Researcher: How can a small protein grip a site that mixes exposed backbone, greasy side chains and polar groups, all of which must give up water to meet it? The target is an IS110 family transposase from Bacillales, possibly just one domain, and the design is a 63-residue minibinder.

Target: MKDTIKYVGLDVSKEKIAVAIADEGRDEPRYWGMISNTPEAVKKLMKKLGNGENLRVCYEAGPTGYALYRLFLTLNIHCMVIAPSLIPKKPGERIKTDRRDSVRLAQLYRAG

Starting binder: GNPHRYMVVMHIPPNGSGLVEAAERFIRQLEAIIAKLPPEDRKEYEEAKEEAEEMLEYFRRNQ

Folding the sequences together gives this model.
């Protein structure tokens, strides 16, 4: 755990964050759950996931996530901000930015 | 194409150097994406660019 890097994908909306984890290696990413979009909830999650030096957190750039990179700087945690996907939107794809998007983010960060 | 070849991203390591230059590069990449999209598809990228511009301002003040 402390020796292995966790790639954490955060799918951020105005009030909630969907969280997925891809451990270093080849294991399937897992959906962790939903947390409130607050500094307190994010800090609690990071402590639960382990040593911050082994956490690599990513989220998609946008209006609801603009403060998160500052929080992660304060926590001494590596953060990656990703441009929105270039994959064309499908009708109804504003579907709750849900577990699938957070899993995809964690997977992409781990892949490189 | 291979989706692993290319992602438009900004890495923000703790105590990273060159964050102003990285933010400027991220903004240029977002602008290039926006320029190629029809207007109805630009909104999420323009919102991402607004965050990137806020990052740039923040890094300029704190480096």
């Amino acid at each position: 755990m402390k020796d292995t890097i966790k790639y954490v994908g955060l799918d951020v909306s105005k009030e909630k964050i969907a969280v997925a984890i891809a451990d270093e290696g080849r294991d399937e990413p897992r959906y962790w759950g939903m947390i409130s979009n607050t500094p307190e909830a994010v800090k609690k999650l990071m402590k639960k996931l382990g040593n911050g030096e082994n956490l690599r957190v990513c989220y998609e750039a946008g209006p609801t996530g603009y403060a998160l990179y500052r929080l992660f700087l304060t926590l001494n945690i590596h953060c990656m901000v990703i441009a929105p996907s270039l994959i064309p939107k499908k009708p109804g794809e504003r579907i709750k930015t849900d577990r699938r998007d957070s899993v995809r983010l964690a997977q992409l960060y781990r892949a490189g | 194409g291979n989706p692993h070849r290319y992602m438009v991203v900004m890495h923000i390591p703790p105590n990273g150097s060159g964050l102003v230059e990285a933010a400027e590069r991220f903004i240029r990449q977002l602008e290039a994406i926006i320029a190629k999209l029809p207007p109805e598809d630009r909104k999420e990228y323009e919102e991402a660019k607004e965050e990137a511009e806020e990052m740039l301002e923040y890094f300029r003040r704190n480096q």

Modeller: All structures and binding effects here are predicted, not measured. The starting binder lays its strand along target C79 to A83, while its second helix covers target Y69, R70 and the loops around A61 and P84. Each mutant is built on the running best and compared with it.

Researcher: What happens with V to F at position 8, V to W at position 9 and E to K at position 51?

Modeller: They are predicted to weaken binding greatly, leaving no reliable pose. Binder V8 and V9 lay against target A83, M80 and I82, while E51 hydrogen-bonded to target Y59 and the G62 backbone. Aromatic bulk may crowd the strand, and lysine cannot accept hydrogen bonds, but these effects are inseparable here.

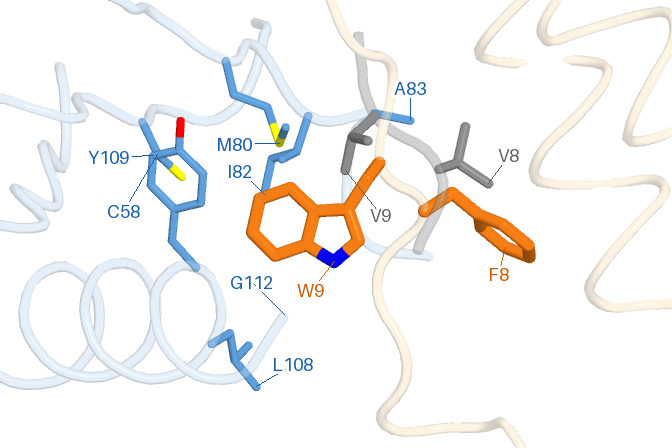
V to F at position 8 and V to W at position 9 near target M80, I82 and A83, with old side chains gray, new ones orange and target residues blue. In every panel, a dashed line is a polar contact in that particular model; only those that persist from model to model count as bonds in the text.

Researcher: And E to D at position 44, Y to L at position 45 and A to D at position 48?

Modeller: Predicted affinity decreases sharply, and the complex becomes uncertain. All three second-helix residues touched target P84. Leucine lacks the hydroxyl with which binder Y45 could bond to that loop's backbone, and aspartate at 48 may bury a charge.

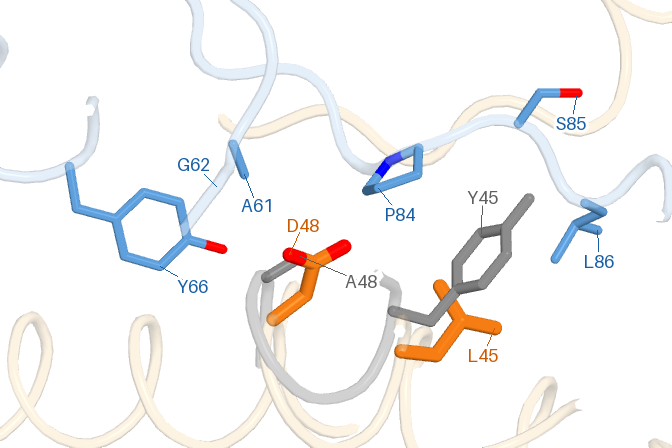
Y to L at position 45 and A to D at position 48 near target A61, P84 and L86.

Researcher: What about P to S at position 14?

Modeller: That is expected to reduce affinity. Like proline, serine in this binder loop touches target N76, I77 and H78, and it adds a backbone hydrogen bond to H78. Proline's rigidity may be worth more than that bond.

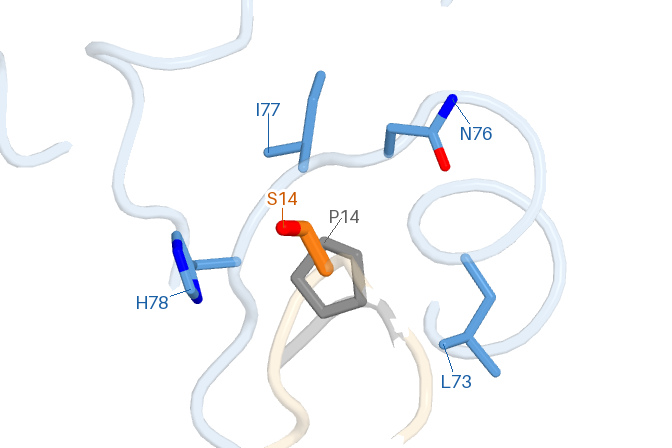
P to S at position 14 beside target N76, I77 and H78.

Researcher: How does the mutant with M to I at position 10, D to Y at position 41 and E to P at position 44 fare?

Modeller: It is predicted to strengthen binding and becomes the running best. Binder I10 keeps the backbone hydrogen bond to target V81 and now packs against it too, as might suit a branched, strand-favoring residue. In the second helix, P44 still touches target P84, and position 41 still lacks a steady contact. Binder F26 loosens from target V81 and A83. No single mutation can take the credit.

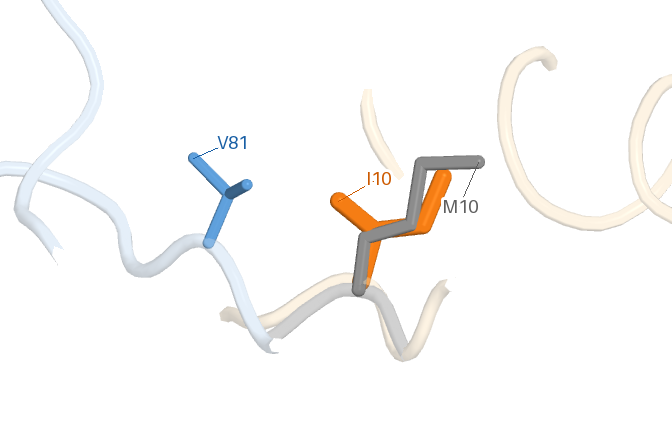
M to I at position 10 beside target V81.

Researcher: What does N to E at position 15 do?

Modeller: It is predicted to be very damaging, with no dependable pose. This binder loop residue had no steady target contact, so contacts offer no explanation. Asparagine may support a turn that glutamate disfavors.

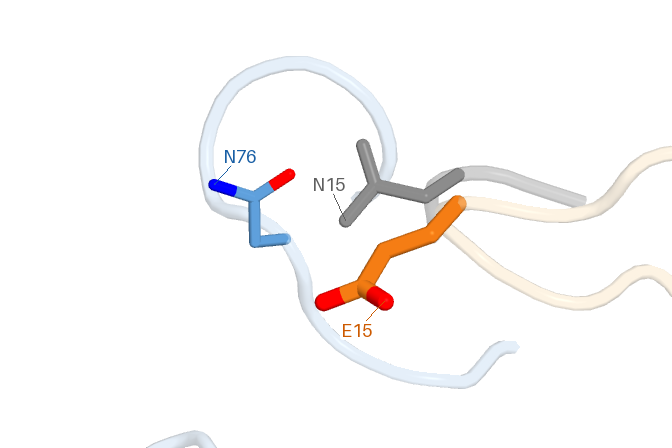
N to E at position 15 near target N76.

Researcher: Suppose we combine V to L at position 9, H to M at position 11 and F to A at position 26?

Modeller: Expect a large reduction in affinity, and no clear docking. Binder V9 and H11 both rested on target M80. F26, in the first helix, only grazed the target, but shrinking it could hollow out the binder's core. Any of these might be responsible.

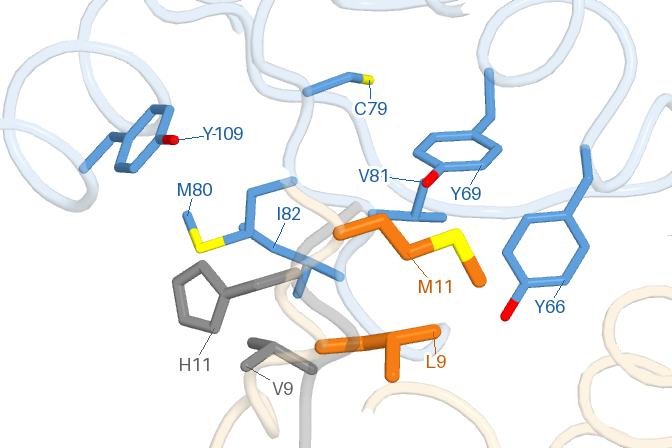
V to L at position 9 and H to M at position 11 near target M80 and I82.

Researcher: And A to R at position 48?

Modeller: Predicted affinity decreases steeply, and the binder has no settled placement. Its alanine nestled against target A61 and P84, where a long, charged side chain probably cannot fit.

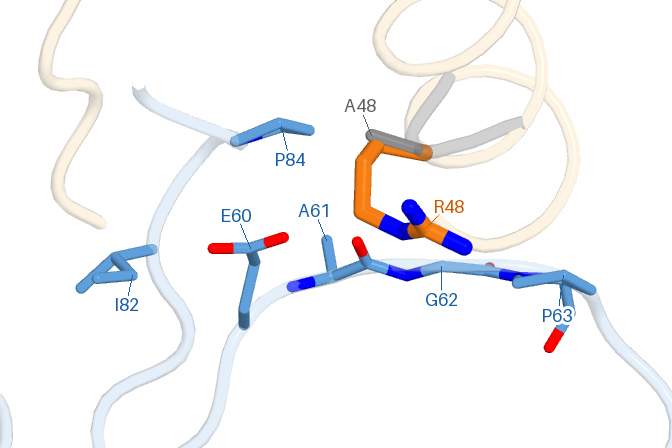
A to R at position 48, overlaid on the earlier pose, near target A61, G62 and P84.

Researcher: What follows from I to V at position 10?

Modeller: It is predicted to weaken binding severely. Yet valine keeps both the backbone bond and the packing with target V81, and binder F26 gains contact with target I82 and A83. The contacts do not explain the loss, though isoleucine's extra carbon may fill space that valine leaves empty.

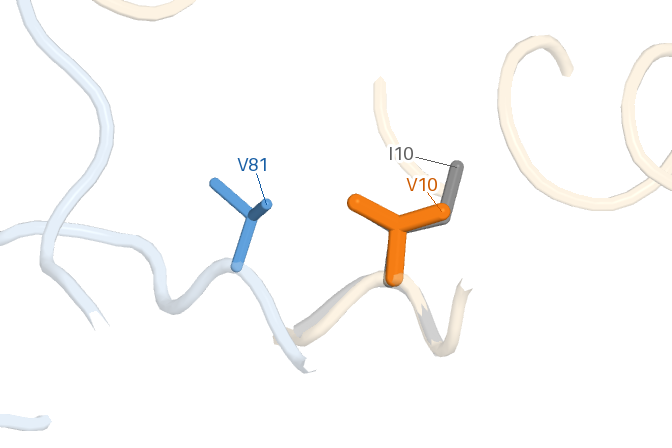
I to V at position 10 beside target V81.

Researcher: How about V to I at position 8, F to Y at position 26 and E to A at position 47?

Modeller: The combination is predicted to be highly damaging, and its pose is unreliable. Binder V8 paired with target A83, and E47 lay against target P63. Alanine may not reach that far, or the new hydroxyl at 26 may sit badly in greasy surroundings.

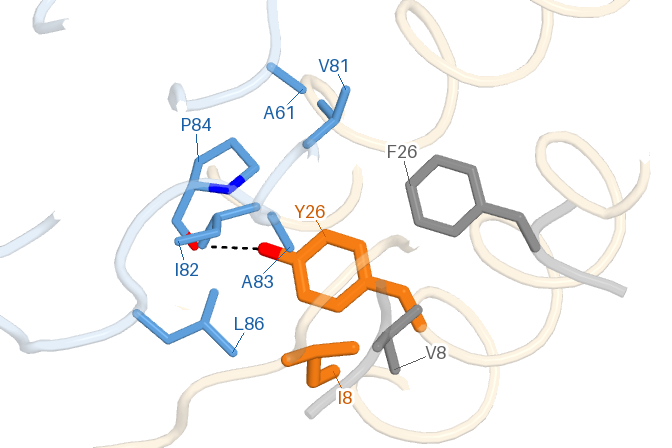
V to I at position 8 and F to Y at position 26 near target V81, I82 and A83.

Researcher: And Y to P at position 58?

Modeller: That is expected to reduce affinity drastically, with no credible complex. The binder's tyrosine lay across target Y69 and R70. Proline removes this aromatic surface and probably disrupts the second helix.

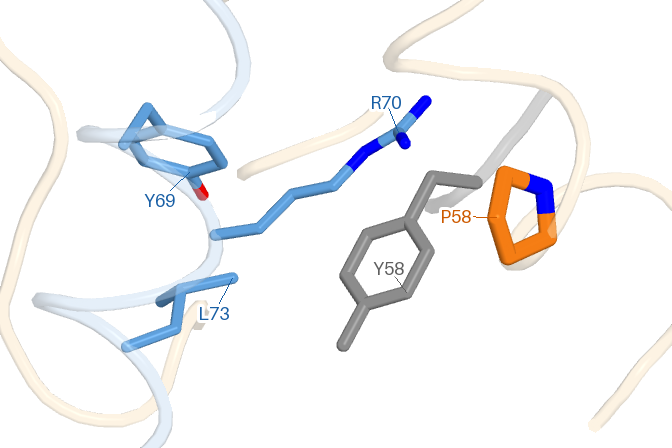
Y to P at position 58 near target Y69, R70 and L73.

Researcher: What about H to E at position 11?

Modeller: Predicted affinity increases, making this the running best. Glutamate rests on target M80 in the strand pairing, as histidine did. The gains lie elsewhere: binder E51 and E54 pick up packing against target Y66, and E51 hydrogen-bonds to the target's A67 backbone. The second helix may be seated better, though the contacts do not show why.

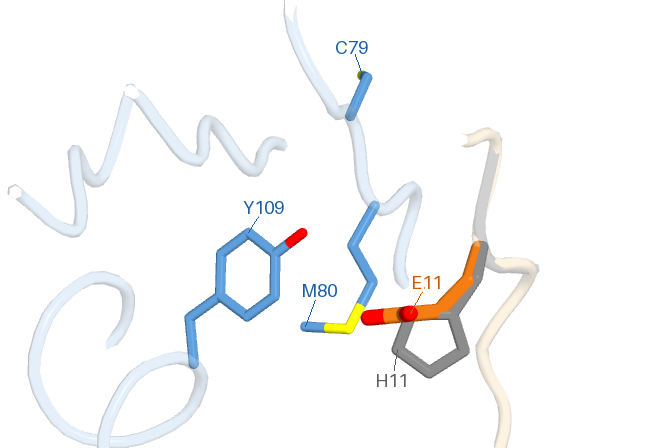
H to E at position 11 near target C79, M80 and Y109.

Researcher: What comes of I to L at position 12, A to R at position 48 and Y to T at position 58?

Modeller: They are predicted to weaken binding greatly, and no trustworthy pose remains. Binder I12 touched target Y69 and L73 and bonded to the C79 backbone, while threonine would cover less of target Y69 than tyrosine did. Arginine at 48 was already damaging alone in the predictions, so we learn little about the other mutations.

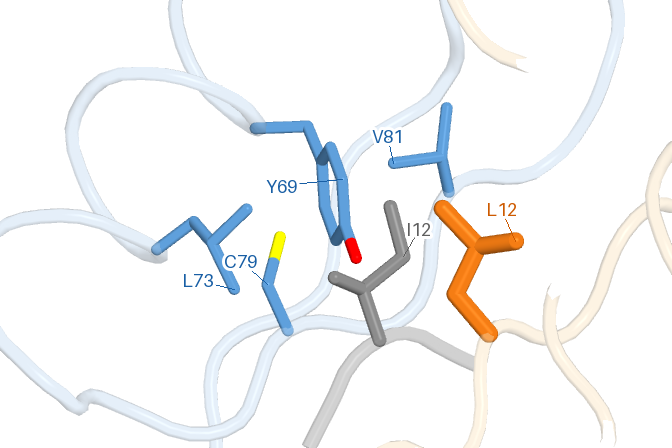
I to L at position 12 near target Y69, L73 and C79.

Researcher: And F to I at position 26, L to I at position 37 and E to Q at position 51?

Modeller: Predicted affinity decreases heavily, leaving the docking unresolved. Binder L37, in a loop, touched target L86, and E51 bonded to target Y59 and the G62 and A67 backbone. Neutral glutamine may serve those donors less well, but the hydrophobic swaps could also disturb the fold.

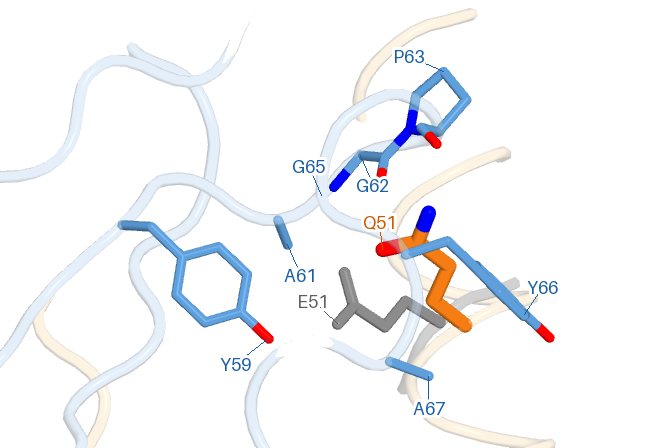
E to Q at position 51, overlaid on the earlier pose, near target Y59, G62 and A67.

Researcher: What does E to R at position 53 do?

Modeller: It is predicted to be tolerated, with affinity essentially unchanged, and is not carried forward. Neither side chain makes a steady target contact, suggesting this helix position faces solvent. Binder Y45 loses its bond to the target's L86 backbone without evident cost.

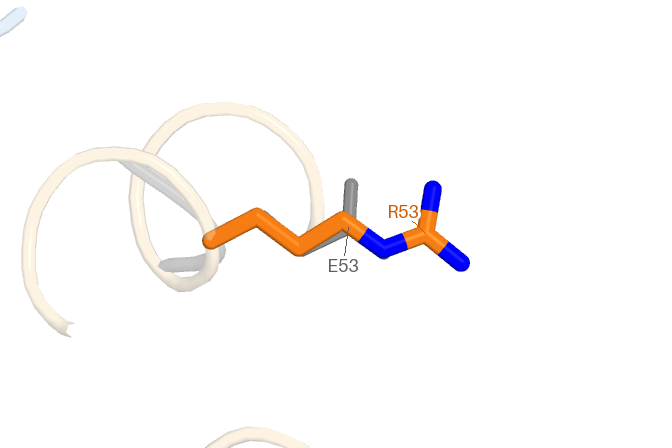
E to R at position 53, with no target residue close enough to draw.

Researcher: How do R to Y at position 5, V to T at position 9 and I to F at position 10 fare?

Modeller: They are expected to reduce affinity substantially, with no convincing pose. Binder R5 had no steady contact. Threonine would bring a hydroxyl toward greasy target M80 and I82, and phenylalanine may be too large beside target V81.

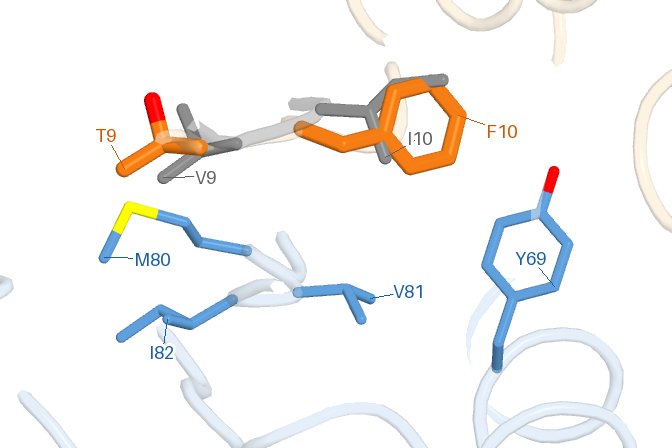
V to T at position 9 and I to F at position 10 near target M80, V81 and I82.

Researcher: And Y to K at position 6, L to V at position 30 and E to D at position 50?

Modeller: This mutant is predicted to be very damaging. Binder position 6 still lacks steady contact, 30 still brushes target A83, and 50 loses its faint touch on target Y66. Elsewhere, binder I10 loses packing on target V81, P13 on target H78, and E51 its bond to target A67, while binder I12 and F26 gain packing on target C79 and A83 respectively. The harm may come indirectly, through a shifted fit.

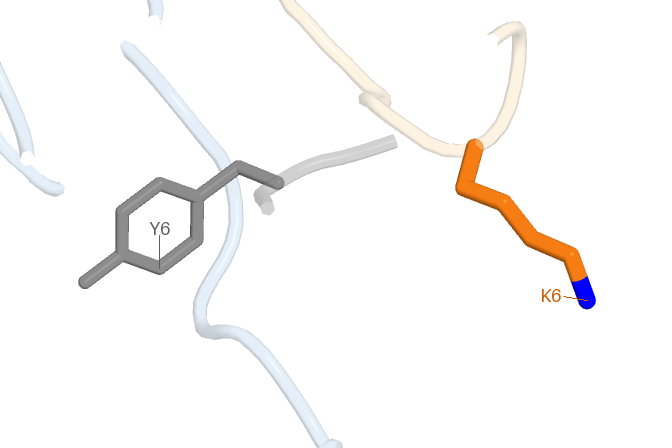
Y to K at position 6, with the old binder overlaid on the new pose and no target residue close enough to draw.

Researcher: What about E to S at position 51?

Modeller: That is predicted to weaken binding profoundly, and the pose becomes uncertain. Serine is probably too short to reach target Y59 and the G62 and A67 backbone. Since lysine and glutamine also appeared in poor mutants, this site seems to need both reach and negative charge.

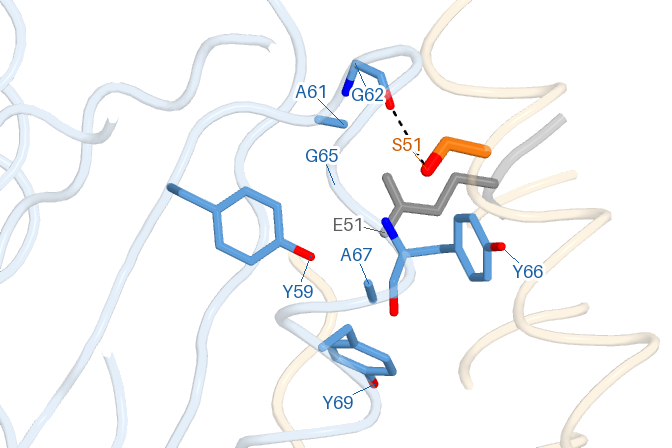
E to S at position 51 near target Y59, G62, Y66 and A67.

Researcher: And L to Q at position 37, A to L at position 48 and M to H at position 55?

Modeller: Predicted affinity decreases markedly, with no secure placement. Binder L37 touched target L86, and M55 touched target Y69 and V81, so both greasy contacts become more polar. Leucine may also overfill the space by target A61 and P84.

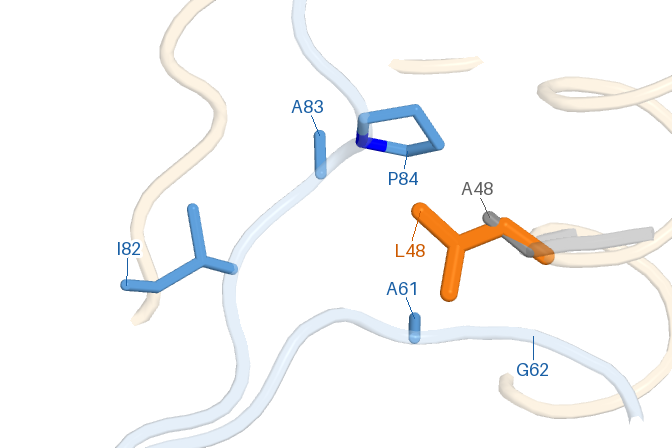
A to L at position 48, overlaid on the earlier pose, near target A61 and P84.

Researcher: Which design comes out best overall?

Modeller: The one carrying M to I at position 10, H to E at position 11, D to Y at position 41 and E to P at position 44. It is predicted to bind far more strongly than the start, with a confidently modelled interface.

Final binder: GNPHRYMVVIEIPPNGSGLVEAAERFIRQLEAIIAKLPPEYRKPYEEAKEEAEEMLEYFRRNQ

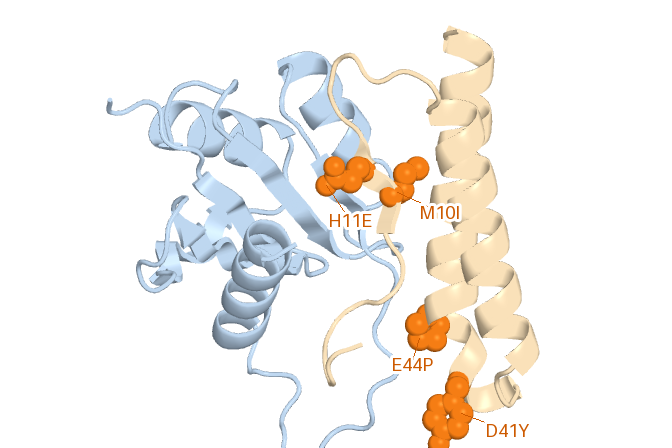
The final complex, with the target pale blue, the binder pale orange and side chains that differ from the start as orange spheres.

Researcher: So what does this target want from a binder?

Modeller: The predictions favor backbone pairing from binder positions 8, 10 and 12 to target A83, V81 and C79, with isoleucine over valine at 10, glutamate over histidine at 11, and proline at 14. In the second helix, they favor tiny alanine at 48, glutamate at 51 for the target's hydrogen-bond donors, and tyrosine at 58 against target Y69 and R70.

The best model also uses branched hydrophobic residues at binder positions 8, 9 and 12, Y45 against the target's P84 loop, M55 and F59 against target Y69, and E54 in a salt bridge with target R70, though no single mutation tests these. The predictions argue against bulk at binder position 48, losing the carboxylate at 51, proline at 58 and glutamate at 15.